# Recognizing a strand edge on a GIY-YIG domain protein

An exposed β-strand offers backbone hydrogen bonds that water already satisfies, so a partner must also complement the side chains around it. On this target, a bacterial GIY-YIG domain-containing protein, the strand and its neighbouring helices mix aromatic, aliphatic and charged groups. The starting design is a 64-residue minibinder. All structures and binding outcomes here are computed, and none is measured.

Target: MFYIYVLESLKNDSLYIGWTTDLKKRLQEHNQGLNLSTKRHKPWKLIYYEACLNKKDAARREKWLKSTHGWRMFKARIREYVHEKSKDLNRNSTTG

Starting binder: QVFEYYSLYIAVWPNDDGSFRVEVRDAVYSPDDDDFPEEYLLEAKTAKSEEELEKFLEKYEKLV

Structure prediction before any mutation:
């Protein structure tokens, strides 16, 4: 299974998008400082990921996310969802 | 022209209480506009723990 994941730096609000076939190992590497692109702003929090069943679909999704339009749309969706969750909404119905 | 949907994916959002919102989604790309896929929410559930989340992911991995 292919993963596209989004990290948010706990030091600043920077975002990192990556892809991997082993999400747990990759997250450990980022927070252990083993990736030069993410070492300076560790620790990192996993805020979102997508599990793609098909390798071709994962590659298409990554290409879209790296495009100017795809990145902008994706970032707006992530920001809106995270903001909504952090509003301390009082929900005692079907979601836990 | 007939286009097939090949971009089934599972979106996961960690919640503050340690649970996870899990969404089964389909992203439909058109030949004229690969930059703006239409996305459809097929199913949404809350996984109460990381163990429950892993079971969901394994279930869908077997559907390949």
């Amino acid at each position: 299974m292919f993963y596209i994941y989004v990290l948010e730096s706990l030091k600043n609000d920077s975002l990192y998008i990556g892809w991997t076939t082993d999400l747990k190992k990759r997250l450990q590497e980022h927070n252990q400082g083993l990736n030069l692109s993410t070492k300076r702003h560790k620790p990192w929090k996993l805020i979102y990921y997508e599990a793609c069943l098909n390798k071709k679909d994962a590659a298409r999704r990554e290409k879209w996310l790296k495009s100017t339009h795809g990145w902008r749309m994706f970032k707006a969706r992530i920001r809106e969802y995270v903001h909504e969750k952090s509003k301390d909404l009082n929900r005692n119905s079907t979601t836990g | 022209q007939v286009f097939e949907y090949y971009s089934l994916y599972i979106a996961v959002w960690p919640n503050d209480d340690g649970s996870f919102r899990v969404e089964v989604r389909d992203a439909v790309y058109s030949p004229d506009d690969d930059d703006f896929p239409e996305e459809y929410l097929l199913e949404a559930k809350t996984a109460k723990s990381e163990e429950e989340l892993e079971k969901f992911l394994e279930k869908y991995e077997k559907l390949v």

The binder's first strand pairs through Ile10 and Val12 with the backbone of target Ala51 and Tyr49, while its other strands and its helix meet the surrounding surface. Residues belong to the binder unless marked as the target's. Each candidate is made from the parent, the best design so far.

## Pro14Glu + Glu39Ser + Leu53Met + Tyr60Val

The Pro14Glu + Glu39Ser + Leu53Met + Tyr60Val mutant is predicted to bind less avidly than the parent. Glu14 loses proline's packing against target Leu46 and Ile47, and Ser39, on the third strand, gives up salt bridges to target Arg61 and Arg77. In the helix, Val60 no longer reaches target Leu53, and Met53 finds no lasting partner. The binder also shifts, leaving the cause uncertain.

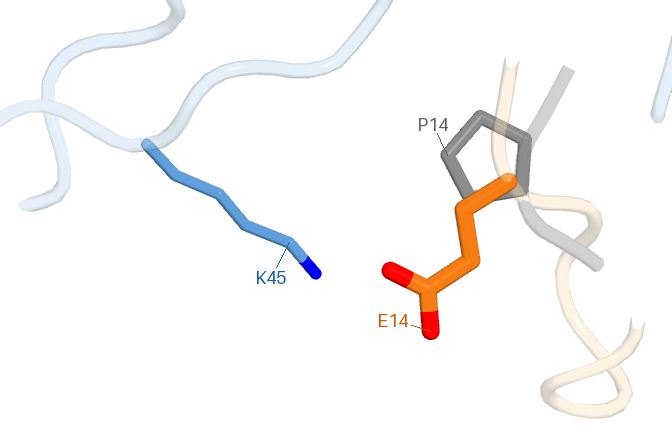
Pro14Glu near target Lys45, with the old binder laid onto the new pose, the old side chain gray, the new orange and the target blue. Throughout, dashed lines are the polar contacts of just the one model drawn; a bond that most other predictions lack is treated as absent in the text.

## Asn15Asp + Glu39Tyr + Glu61Gln

With Asn15Asp + Glu39Tyr + Glu61Gln introduced, predicted affinity falls sharply. In the parent, Asn15 grazes target Lys85 and Glu61 rests on target Met1, but this candidate cannot be placed reliably. Removing the Glu39 carboxylate from the target arginines is a plausible cause.

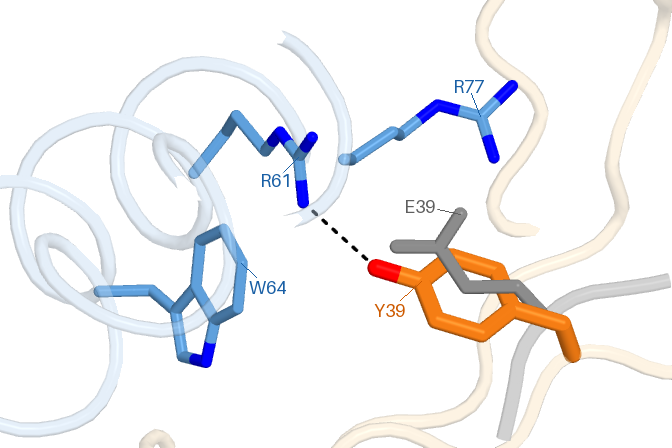
Glu39Tyr with target Arg61, Trp64 and Arg77.

## Tyr9His + Glu23Lys + Ala27Ile + Glu39Gln

Against the parent, Tyr9His + Glu23Lys + Ala27Ile + Glu39Gln ranks lower for predicted binding. His9 loses tyrosine's packing on target Glu50 and its hydrogen bond to target Arg61. Gln39 hydrogen-bonds to target Arg77, but a neutral amide probably substitutes poorly for ion pairing. On the second strand, positions 23 and 27 make little or no contact before or after.

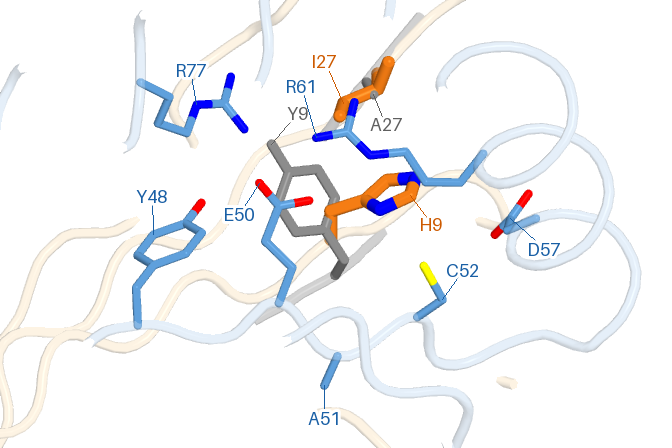
Tyr9His and Ala27Ile around target Glu50, Cys52 and Arg61.

## Tyr6Arg + Ile10Val + Trp13Thr + Phe36Gln

The Tyr6Arg + Ile10Val + Trp13Thr + Phe36Gln mutant is expected to bind much as the parent does. Thr13 keeps target Tyr81 but releases target Tyr48 and Ile78, and Gln36 loosens contact with target His69. Val10 preserves the strand pairing and adds packing on target Leu53, perhaps compensating. Position 6 stays peripheral, and the parent is retained.

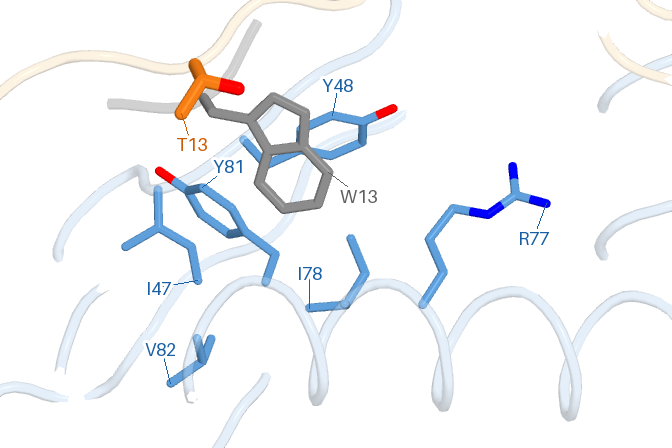
Trp13Thr beside target Tyr48, Ile78 and Tyr81.

## Arg25Gln + Glu39Phe + Leu57Ile

With Arg25Gln + Glu39Phe + Leu57Ile, computed affinity drops steeply. No dependable bound arrangement emerges. Gln25 removes a positive charge near target Arg77, and Leu57 makes only glancing contacts in the parent, so suspicion falls on Phe39, which cannot form salt bridges.

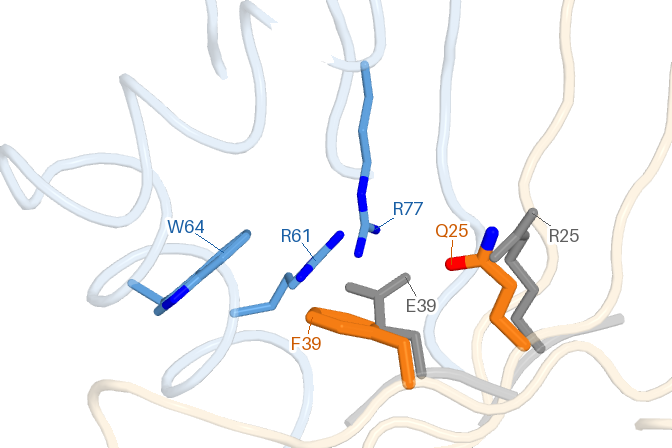
Glu39Phe and Arg25Gln with target Arg61, Trp64 and Arg77.

## Ala11Ile + Ala27Gln

Compared with the parent, Ala11Ile + Ala27Gln ranks lower for modelled binding. Ile11 meets target Tyr48 as alanine does. Gln27 gains a hydrogen bond to target Arg61 while Tyr9 loses its own, and Ser7 leaves target Asp57. The added bulk may disturb neighbouring contacts.

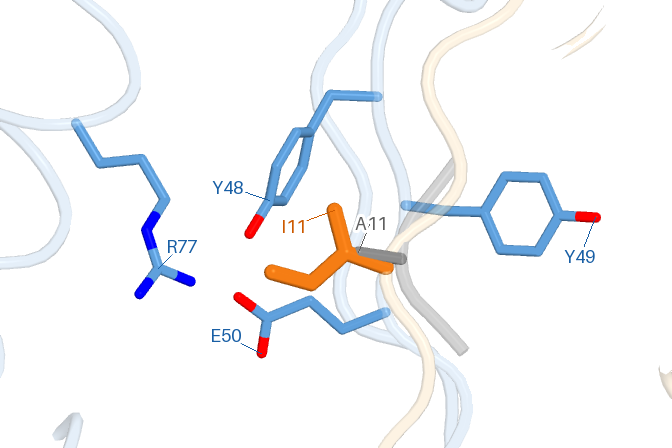
Ala11Ile near target Tyr48, Tyr49, Glu50 and Arg77.

## Tyr5Asp + Ile10Val + Tyr60Trp

The Tyr5Asp + Ile10Val + Tyr60Trp mutant is predicted to bind more avidly and becomes the parent. Where Tyr5 has no stable partner, Asp5 forms salt bridges with target Lys56 and Arg60. The broader ring of Trp60 covers target Met1 as well as target Leu53, and Val10 keeps the backbone pairing. Either charge or burial could explain the gain, which comes despite Glu39 losing target Arg77.

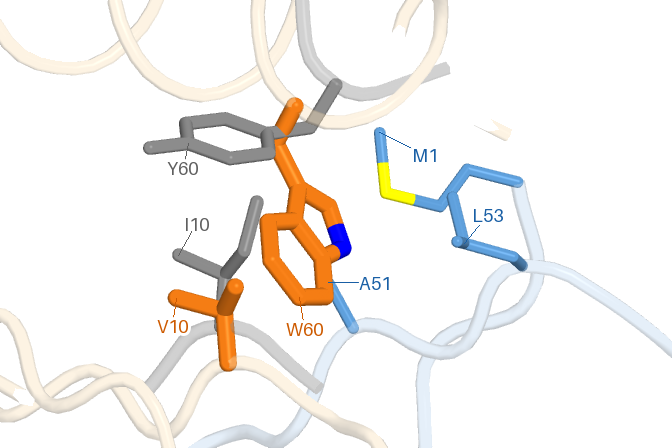
Ile10Val and Tyr60Trp with target Met1, Ala51 and Leu53.

## Ser7Ala + Arg21Tyr

With Ser7Ala + Arg21Tyr introduced, predicted affinity holds about steady. Ala7 still lies against target Asp57 without serine's hydrogen bond, suggesting that bond is dispensable. Tyr21 only brushes target Tyr81, against which arginine packs. Neither swap is kept here.

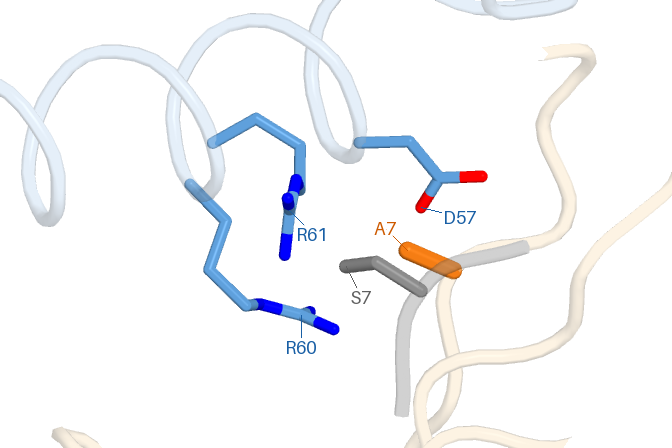
Ser7Ala near target Asp57, Arg60 and Arg61.

## Ser7Ala + Tyr9Phe + Trp13Ile + Glu61Lys

Benchmarked against the parent, Ser7Ala + Tyr9Phe + Trp13Ile + Glu61Lys ranks higher for predicted binding. Phe9 forfeits the hydrogen bond to target Arg61 but adds packing on target Ile4 and Cys52, a setting that may suit a ring without a hydroxyl. Ile13 retains target Tyr48, Ile78 and Tyr81 while releasing target Phe74 and Arg77. Ala7 and Lys61 keep their predecessors' packing partners. The swaps share the credit and all carry forward.

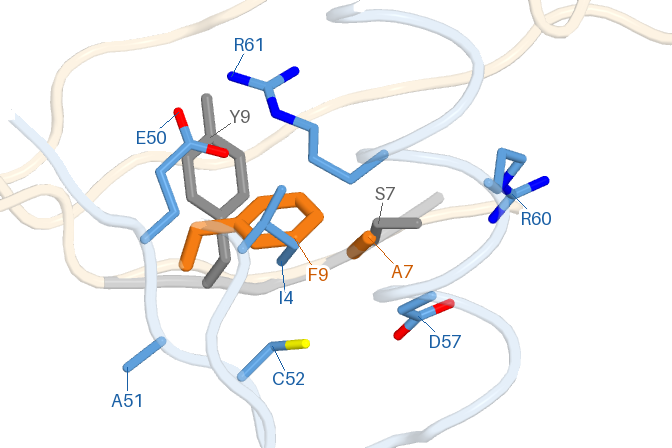
Tyr9Phe and Ser7Ala among target Ile4, Cys52, Asp57 and Arg61.

## Phe9Gly + Ile13Met

The Phe9Gly + Ile13Met mutant is expected to bind far less avidly than the parent. Glycine abandons the ring's contacts with target Ile4, Glu50, Cys52 and Arg61, probably leaving a gap and a more flexible strand. Met13 also loses target Tyr81.

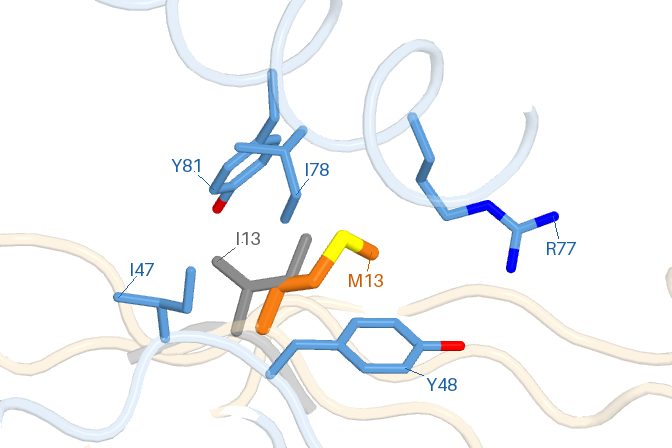
Ile13Met beside target Tyr48, Ile78 and Tyr81.

## Asp34Trp + Pro37Lys

With Asp34Trp + Pro37Lys, computed affinity is essentially unchanged, and the parent stays. These third-strand swaps remove a salt bridge to target Arg60 and packing on target Trp64, respectively. New hydrogen bonds from Asp35 to target Trp64 and His69 may offset the losses.

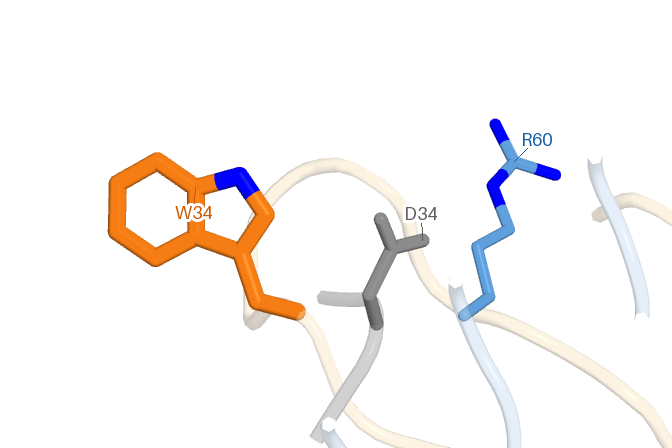
Asp34Trp with target Arg60.

## Phe36Arg + Leu57Ile

The Phe36Arg + Leu57Ile variant ranks about level with the parent for predicted binding. Arg36 keeps the packing on target His69 and adds a hydrogen bond, perhaps merely replacing one to water. Position 57 remains marginal, and neither swap is adopted.

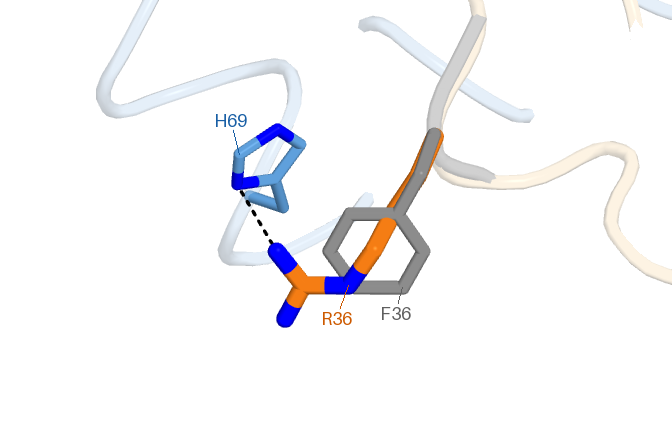
Phe36Arg with target His69.

## Glu39Ser + Val64Met

The Glu39Ser + Val64Met mutant is predicted to bind much less avidly than the parent. Short, neutral Ser39 loses the salt bridge to target Arg61, and terminal Met64 leaves target Leu53. The binder shifts, also separating Asp5 from target Arg60. This fits an anchoring role for Glu39, although that swap is not isolated.

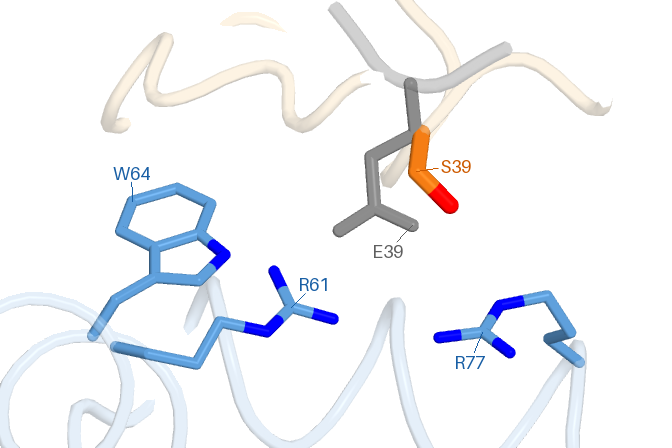
Glu39Ser with target Arg61, Trp64 and Arg77.

## Glu39Asp + Glu50Val

With Glu39Asp + Glu50Val introduced, modelled affinity falls. Asp39 keeps the ion pair with target Arg61 and adds target Arg77, but Val50 in the helix forfeits a salt bridge to target Lys24. That loss, or adjustment to aspartate's shorter reach, may be responsible.

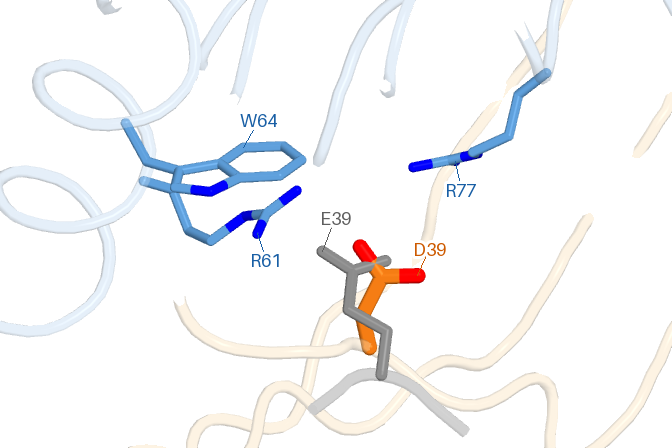
Glu39Asp with target Arg61, Trp64 and Arg77.

## Asp5Glu + Ile13Tyr + Asp34Tyr + Lys61Tyr

Against the parent, Asp5Glu + Ile13Tyr + Asp34Tyr + Lys61Tyr ranks far lower for predicted binding. Glu5 still pairs with target Arg60, Tyr13 adds target Arg77, and Tyr61 gains hydrogen bonds to the backbone of target Ala51 and Cys52. Salt bridges disappear from positions 23, 34 and 54, but the contacts do not clearly explain so large a decline.

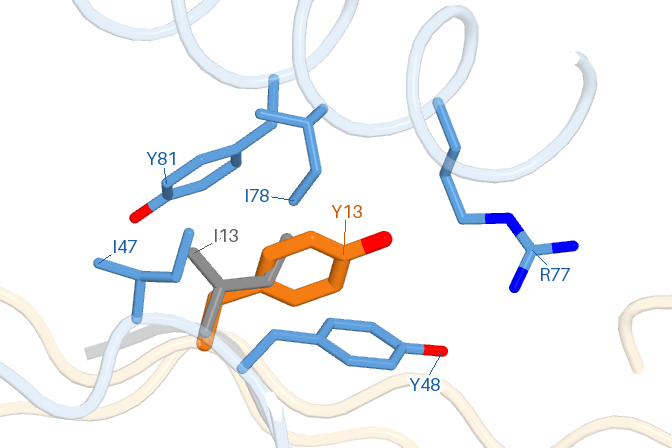
Ile13Tyr beside target Tyr48, Arg77, Ile78 and Tyr81.

## Pro37Leu + Val64Asn

The Pro37Leu + Val64Asn mutant is expected to bind more avidly and becomes the parent. Leu37 loses proline's contact with target Trp64, and Asn64 only skims target Leu53, so any benefit seems indirect. Removing proline may let the third strand resettle: Asp34 exchanges target Arg60 for target Lys63, and Asp35 hydrogen-bonds to target Trp64 and His69. Those hydrogen bonds also accompany Pro37Lys without a gain, so this explanation is incomplete.

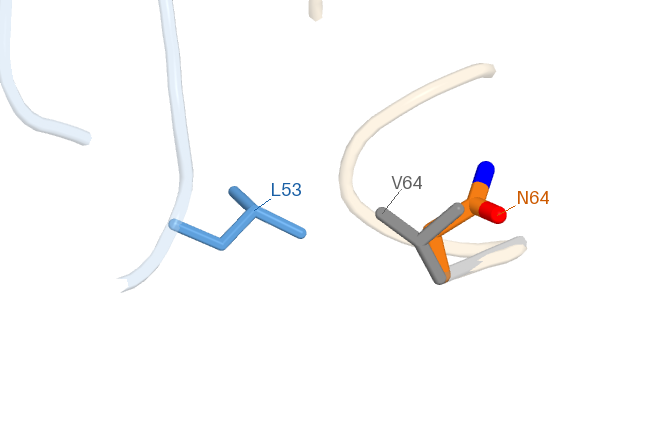
Val64Asn with target Leu53.

## Asp5Tyr + Ile13Trp + Asp35Glu + Trp60Tyr

With Asp5Tyr + Ile13Trp + Asp35Glu + Trp60Tyr, predicted affinity falls. Tyr5 replaces the salt bridge to target Arg60 with hydrogen bonding and packing, Glu35 loses target Trp64, and Tyr60 trades target Cys52 for target Met1. Trp13 extends onto target Phe74 and Arg77, but the wider coverage does not rescue the combination.

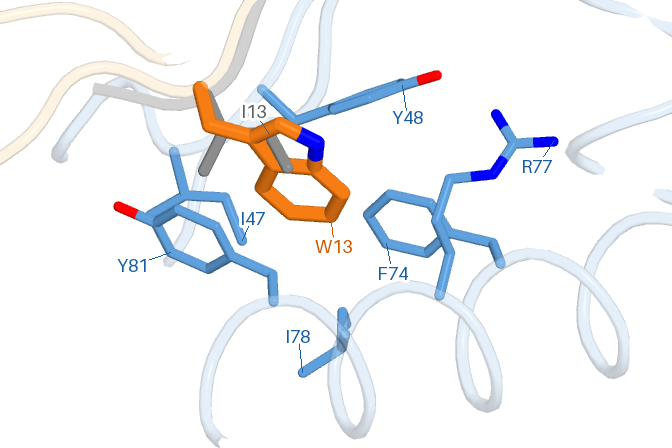
Ile13Trp among target Tyr48, Phe74, Arg77, Ile78 and Tyr81.

## What the site asks of a binder

The best design is the Pro37Leu + Val64Asn candidate, which inherits Tyr5Asp + Ser7Ala + Tyr9Phe + Ile10Val + Trp13Ile + Tyr60Trp + Glu61Lys. It ranks far above the start for predicted binding, with a confidently modelled interface.

Final binder: QVFEDYALFVAVIPNDDGSFRVEVRDAVYSPDDDDFLEEYLLEAKTAKSEEELEKFLEKWKKLN

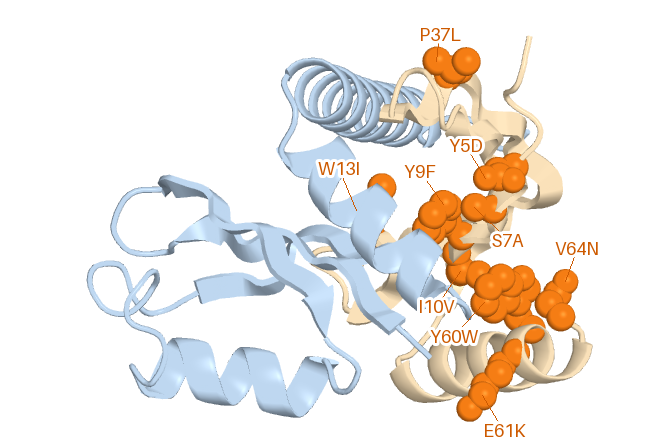
The final complex, with the target pale blue, the binder pale orange and side chains that differ from the start as orange spheres.

The predictions favor a strand paired through positions 10 and 12 and flanked by nonpolar side chains: phenylalanine at 9 against target Ile4 and Cys52, isoleucine at 13 against target Tyr48, Ile78 and Tyr81, and tryptophan at 60 over target Leu53. Around this core they favor carboxylates facing basic groups, with Glu39 at target Arg61 and Arg77, Asp5 at target Arg60, and Glu50 and Glu54 at target Lys24. Positions 36 and 37 tolerate varied chemistry.

Because the swaps come in groups, these preferences remain inferences. The predictions argue most consistently against neutralizing position 39, and also against removing the ring at 9 or installing large aromatics merely to add contacts, especially in place of a paired carboxylate.